The starting design was an antibody Fv that sat against a plasmid stabilization protein from Alphaproteobacteria, holding it mainly through CDR-H3, CDR-L1 and CDR-L2. All structures here were predicted, and every binding outcome was inferred from them rather than measured.

Target sequence: MADIIVSQQAEDDFERLWRTIALDNDDAADRLLRAINVKIERLRIFPEIGRARDDLRPGARGLVHGSYLILYEYDAARDVVTIVTVVEGMRDLDRLF

Starting design: VH: QVQLQESGPGLVKPSETLSLTCTVSGFSVSGNDLHWVRQAPGKGLEWLGVIYTNGRTNYNTPFTSRLTISVDTSKNQFSLKLSSVTAADTAVYYCAKSLLRALLHWGQGTLVTVSS VL: EIVLTQSPDFQSVTPKEKVTITCRASQSVSIRLHWYQQKPDQSPKLLIKHADMRDSGIPSRFSGSGSGTDFTLTINSLEAEDAATYYCQQGKSLPSTFGQGTKLEIK

Predicted complex (target, then binder):
């Protein structure tokens, strides 16, 4: 199974997303994070299941959950998945350029 | 690279104020919830308090009259002051940054001994 | 204040065994229950956040489950390096509280 590493940028993205939703509904924020985590955990078995997103970042792949894109990279030689960032819509894509 | 490092005197006399500083790098104190936790020798973990991004604090009940947590954004540091200490305050003190309300990044800890 | 009670306090285990540690909250904490590993003379290390979310770099042999008041940390195939004290922590209600700890030793 692949190892999953979460980058500092992705950790900050999760915190920001959670705080934003939790202002109105703690339970909704928790459900969102759990649902995203389920998708990320699939990458331990199927690290290449995400669609190629070289258009956003060379070598990147993406998983989609609702309006969120989980951008990640897979190092096949080390069998390591790195979660690079979590973005919502076009606003967050500027960080990739 | 996120890092937290506690510093301060390792020995404090009874009735005096224990004062510690946590120096952080890889993130800003102004954008994060910052915690202090302690562990008496051979005992479990005890949460002391938090300072939030808006500057508000919350302290564990036994410490509400003795504990102050504050931030120095210009030095990228936050601090703990615990007044009127006794031998029961002897512990390893940790600073920590939360993520998703879990304590993700911890300092290495510093032992403070309260002794005459 | 929410009291967290762990079980067992201590367990001596053989490598490759499955280990289960429980944490019971005195009132519901929803899923805001976190697990930490602490080795001698080291800082605590976050293992599991929000009941079942592994932190970055945590091996899949560690898993968490539960919601409300009853939570479980499972180590599916214990390795020698897993000898440590394990703590649960609730982040739902202030003051935040920790369980008393569960010490695992390797036989």
């Amino acid at each position: 199974m692949a190892d999953i590493i979460v980058s500092q940028q992705a950790e900050d993205d999760f915190e920001r997303l959670w705080r934003t939703i939790a202002l109105d509904n703690d339970d909704a924020a928790d459900r969102l994070l759990r649902a995203i985590n389920v998708k990320i955990e699939r990458l331990r078995i199927f690290p290449e299941i995400g669609r190629a997103r070289d258009d956003l970042r060379p070598g990147a792949r993406g998983l989609v959950h609702g309006s969120y894109l989980i951008l990640y990279e897979y190092d096949a030689a080390r069998d390591v998945v790195t979660i690079v960032t979590v973005v919502e819509g076009m606003r967050d894509l500027d960080r990739l350029f | 690279q996120v890092q937290l490092q506690e510093s301060g005197p390792g020995l404090v006399k009874p009735s005096e104020t224990l004062s510690l500083t946590c120096t952080v790098s890889g993130f800003s104190v102004s954008g994060n919830d910052l915690h202090w936790v302690r562990q008496a020798p051979g005992k479990g973990l005890e949460w002391l308090g938090v300072i939030y991004t808006n500057g508000r604090t919350n302290y564990n009940t036994p410490f509400t009259s003795r504990l102050t947590i504050s931030v120095d954004t210009s030095k990228n540091q936050f601090s703990l002051k615990l007044s009127s200490v006794t031998a029961a305050d002897t512990a390893v003190y940790y600073c920590a940054k939360s993520l998703l309300r879990a304590l993700l990044h911890w300092g290495q800890g510093t032992l403070v001994t309260v002794s005459s | 204040e929410i009291v967290l009670t762990q079980s067992p306090d201590f367990q001596s285990v053989t490598p490759k065994e499955k280990v289960t540690i429980t944490c019971r909250a005195s009132q519901s904490v929803s899923i805001r229950l976190h697990w930490y590993q602490q080795k001698p003379d080291q800082s605590p290390k976050l293992l599991i956040k929000h009941a079942d979310m592994r932190d970055s770099g945590i091996p899949s042999r560690f898993s968490g489950s539960g919601s409300g008041t009853d939570f479980t940390l499972t180590i599916n195939s214990l390795e020698a390096e897993d000898a440590a004290t394990y703590y649960c922590q609730q982040g739902k209600s202030l003051p935040s509280t920790f369980g008393q700890g569960t010490k695992l030793e390797i036989k």

Numbering runs sequentially along each chain; binder residues carry VH or VL, and unprefixed residues belong to the target. VH L99, VH L100 and VH R101 covered a helical surface made of E11, F14, E15, W18 and L33. Around it, VH D33 paired with R19, VL R32 with D26 and D30, VL D52 with R34, and VL R54 with E41. VL S56 and VL G57 hydrogen-bonded to the backbone of the target strand running from I4 to V6. Each variant was made from the best design so far.

VH L100→F, in CDR-H3, ranked worse than the start. The leucine had nestled against F14, W18 and L33 while its backbone hydrogen-bonded to E15. The variant could not be placed reliably, but a rigid ring may have fitted this hydrophobic patch less well than the smaller leucine.

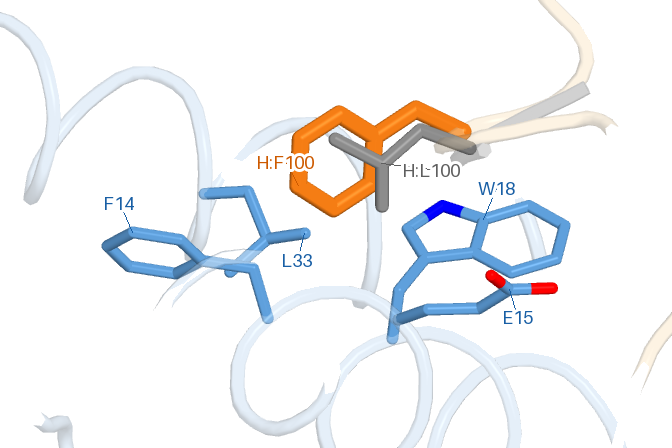
VH L100→F beside F14, E15, W18 and L33, with the old side chain gray, the new one orange and target residues blue. In every panel, a dashed line is a polar contact in that particular model; some don't hold up in repeat predictions, and the text doesn't count them.

With VH D33→Y in CDR-H1, predicted affinity decreased. The aspartate had formed a salt bridge with R19, though close to the like-charged E15. Tyrosine gave up the charge and added bulk, and with its placement uncertain, either could have been responsible.

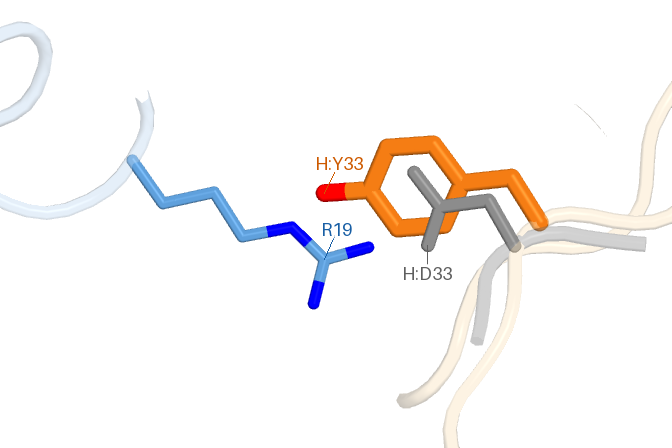
VH D33→Y and target R19.

Combining VH D33→E, VH L100→F and VL R54→L was predicted to weaken binding. These altered the partner of R19, the leucine on the hydrophobic patch and the CDR-L2 partner of E41. No dependable pose emerged. The phenylalanine had already ranked worse alone and could have accounted for the loss, leaving the other two untested individually.

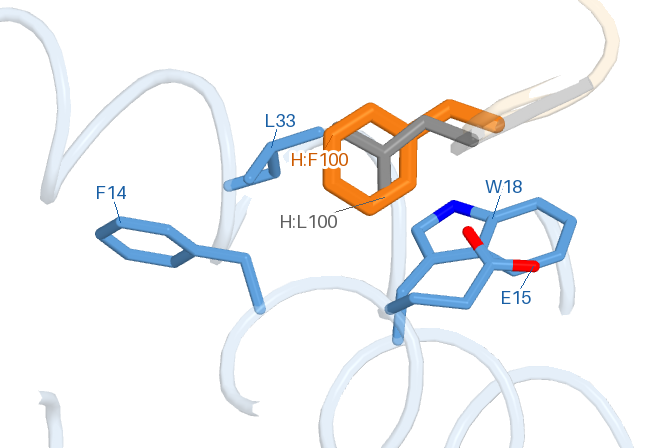
VH L100→F among target F14, E15, W18 and L33.

A variant carrying VH D33→S, VL R54→S and VL S56→G ranked worse. It removed the charges that had paired with R19 and E41, along with the serine side chain lying against I5 and V6. Shortening all three probably left less to hold the target, but the model was too uncertain to apportion the cost.

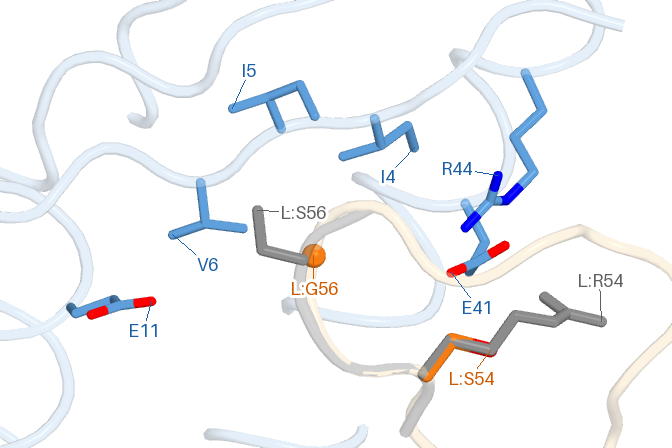
VL S56→G and VL R54→S, overlaid on the earlier pose, with target I4, I5, V6, E11, E41 and R44.

VH R101→K left predicted affinity about where it was. The arginine had rested on W18, and lysine, also long and positive, could plausibly do the same, although its position was not well defined. The start remained the best design so far.

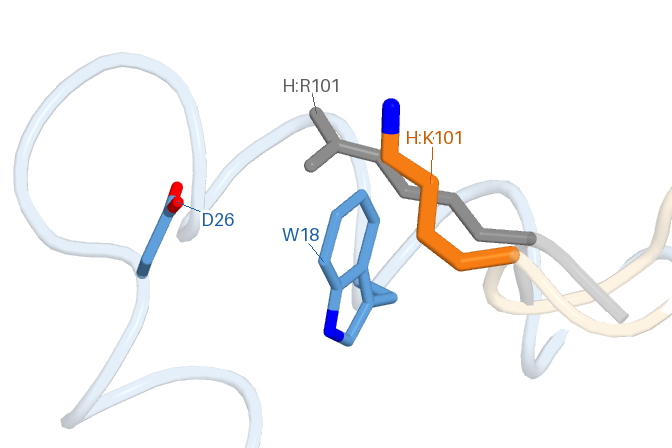
VH R101→K near target W18 and D26.

Together, VH R101→W, VL I31→R and VL H50→Y were predicted to weaken binding. VH R101 had lain on W18 and VL I31 against D30 and R34, while VL H50 had only grazed those residues. An arginine beside R34 might have been repelled, and the larger rings might have crowded W18, but there was no trustworthy pose to distinguish these ideas.

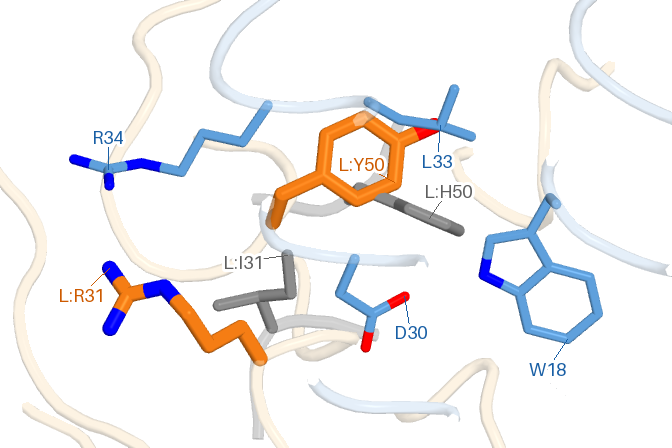
VL I31→R and VL H50→Y with target W18, D30, L33 and R34.

VL I31→E, in CDR-L1, ranked far better and became the best design so far. The isoleucine had pressed a hydrocarbon side chain against the charged D30 and R34, whereas the glutamate lay against R34 alone. Charge complementarity was the likely reason, although this model showed no salt bridge between them. Elsewhere, VH D33 was no longer close to E15, and the contacts of VH V2 with Q8 and VH L100 with F14 dropped away.

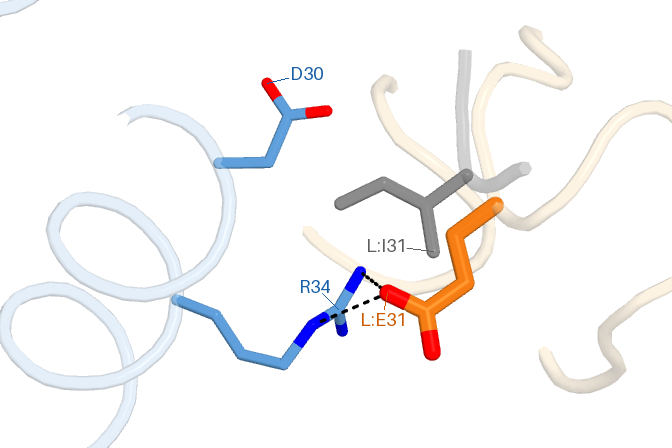
VL I31→E beside target D30 and R34.

Predicted affinity decreased sharply with VL D52→K in CDR-L2. The aspartate had been salt-bridged to R34, so reversing its charge presumably exchanged attraction for repulsion. That reading rests on the old contact, since the variant had no reliable pose.

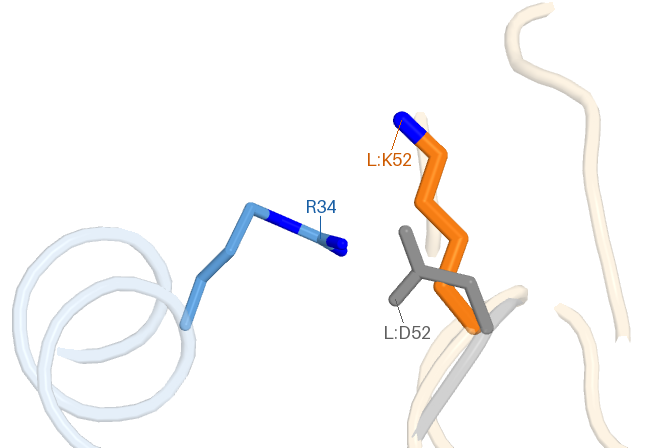
VL D52→K, overlaid on the earlier pose, with target R34.

The VH H105→D variant was predicted to bind much more weakly. This CDR-H3 histidine had only brushed E11, so lost packing hardly explained so large an effect. The new geometry was uncertain, but placing one carboxylate beside another was a plausible cause.

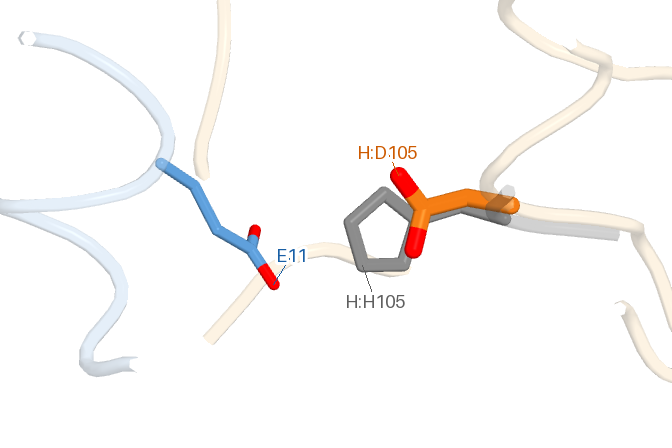
VH H105→D, overlaid on the earlier pose, with target E11.

VH S98→E, also in CDR-H3, increased predicted affinity and was carried forward. The serine had made no consistent contact with the target, and the glutamate just reached R19, suggesting a loose electrostatic attraction. VH L100 also regained F14, while VH R101 lost a salt bridge it had by then formed with D26, so a small adjustment of the loop may have contributed.

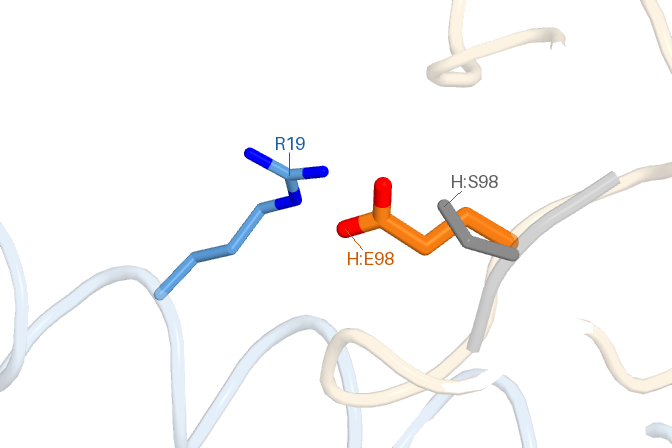
VH S98→E and target R19.

On that background, VH D33→I ranked about the same and was not kept. The salt bridge to R19 disappeared, the isoleucine found no steady partner, and VL D55 came close to the like-charged E11. The bridge therefore seemed dispensable here, perhaps because VH E98 now offered R19 another acid. The earlier tyrosine may have suffered from its bulk, or from lacking that support.

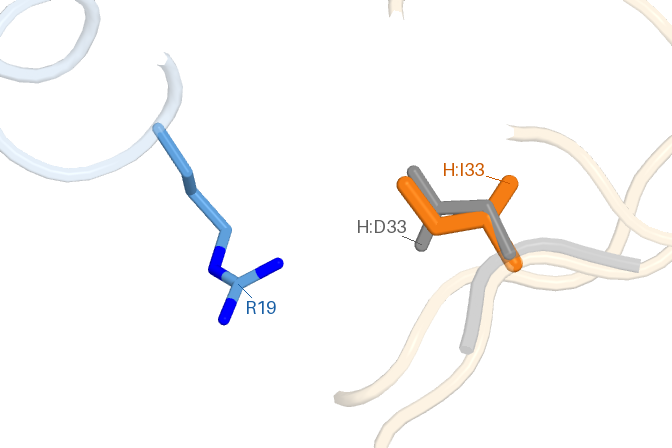
VH D33→I and target R19.

VL S56→F was predicted to weaken binding greatly. The serine had hydrogen-bonded to the backbone of V6. Phenylalanine touched I4, V6 and I40 but lost that bond, and the backbone hydrogen bonds from VL G57 to I4 and from VH G26 to Q8 went too. Added hydrophobic contact apparently could not replace a close polar fit along the strand.

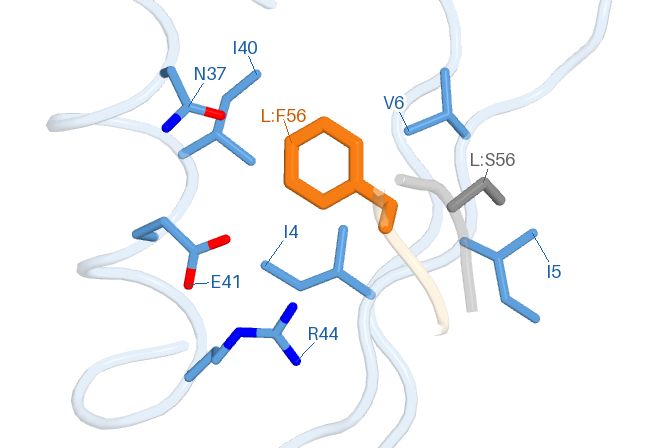
VL S56→F with target I4, I5, V6, N37, I40, E41 and R44.

VL E31→I, a return to the starting residue, ranked far worse. The glutamate had made only glancing contact with R34 in the best design so far, and the isoleucine variant could not be positioned with confidence. The result mirrored the forward substitution and suggested that charge mattered more than packing here.

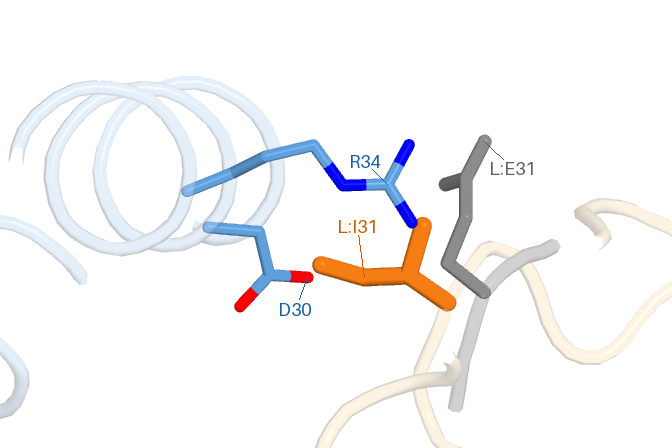
VL E31→I beside target D30 and R34.

With VH L99→W, VH R101→K and VL E31→D together, predicted affinity decreased steeply. The tryptophan kept the leucine's contacts with E11 and E15, adding F14 and a hydrogen bond to the E11 backbone, and the lysine stayed on W18. The aspartate bridged to R34 but also sat near the like-charged D30. VH L104 gained contact with E11, while VH G26 lost its bond to Q8. Repulsion from D30 or the tryptophan's bulk might have outweighed the new contacts, but neither was isolated.

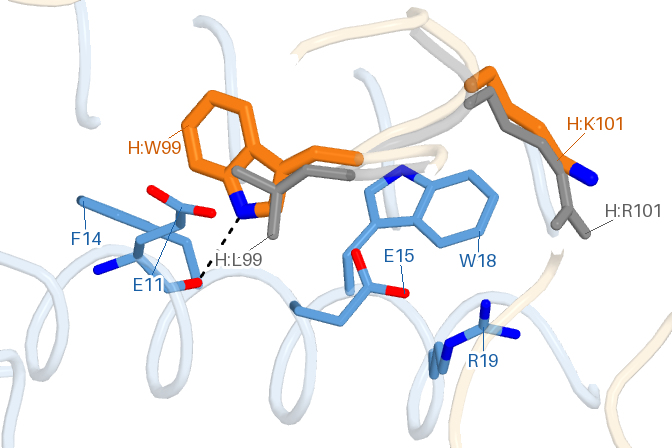
VH L99→W and VH R101→K with target E11, F14, E15, W18 and R19.

A variant combining VH Y52→D, VL R54→L and VL G91→S was predicted to bind more tightly, and all three substitutions were kept. Neither VH position 52 in CDR-H2 nor VL position 91 in CDR-L3 contacted the target consistently, before or after. VL R54 had paired with E41 at the price of lying near R44, which the neutral leucine merely skimmed. Relief of that repulsion could have outweighed the lost salt bridge, although indirect effects of the other two remained possible. The leucine's earlier appearance in a worse variant had been confounded by VH L100→F.

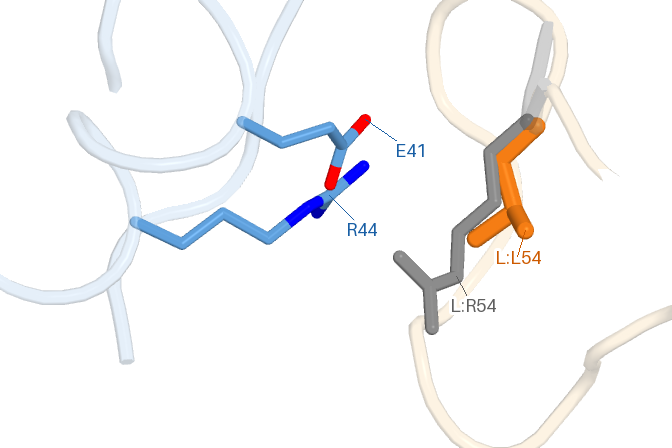
VL R54→L with target E41 and R44.

VL R32→K, VL H50→K and VL D52→W together left the ranking essentially unchanged and were not adopted. VL K32 preserved the salt bridges to D26 and D30. VL H50 had touched L33 and made a backbone hydrogen bond to R34; its replacement lay against W18 and L33 and paired with D30. VL W52 exchanged the R34 salt bridge for packing against L33, R34 and N37. Meanwhile, VH L100 lost F14, VH H105 lost a hydrogen bond to E11, VL M53 lost R34, and VL D55 approached E11. Gains and losses may simply have cancelled.

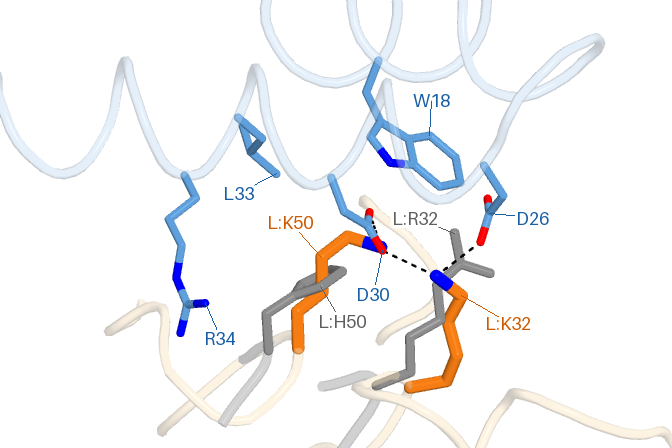
VL H50→K and VL R32→K with target W18, D26, D30, L33 and R34.

The best design overall thus carried VH Y52→D, VH S98→E, VL I31→E, VL R54→L and VL G91→S. It ranked far better than the start, and its confidently predicted interface included a salt bridge between VL E31 and R34.

Final design: VH: QVQLQESGPGLVKPSETLSLTCTVSGFSVSGNDLHWVRQAPGKGLEWLGVIDTNGRTNYNTPFTSRLTISVDTSKNQFSLKLSSVTAADTAVYYCAKELLRALLHWGQGTLVTVSS VL: EIVLTQSPDFQSVTPKEKVTITCRASQSVSERLHWYQQKPDQSPKLLIKHADMLDSGIPSRFSGSGSGTDFTLTINSLEAEDAATYYCQQSKSLPSTFGQGTKLEIK

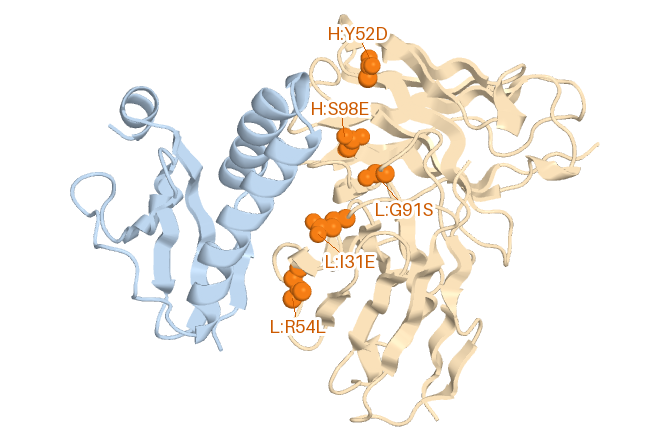
The whole final complex, with the target pale blue, the binder pale orange and side chains that differ from the start as orange spheres.

For this target, the predictions favored a compact hydrophobic center surrounded by matched charges. VH L100 on F14, W18 and L33 formed that center, flanked by VH L99 and by arginine or lysine at VH position 101. The clearest gain came from glutamate at VL position 31, facing R34 together with VL D52. A positive side chain at VL position 32 suited D26 and D30, glutamate at VH position 98 suited R19, and histidine at VH position 105 suited E11. Along the target strand, the small, polar VL S56 and the backbone of VL G57 supplied the hydrogen bonds.

The predictions argued against aromatic rings at VH positions 33 and 100 and VL position 56, a positive charge at VL position 52, an acid at VH position 105 and isoleucine at VL position 31. A neutral residue near R44 looked favorable, though only as part of a combination. Salt bridges from VH D33, VL R54 and even VL D52 could be given up in a suitable background, so the models seemed to favor avoiding like-charge clashes over preserving every ion pair.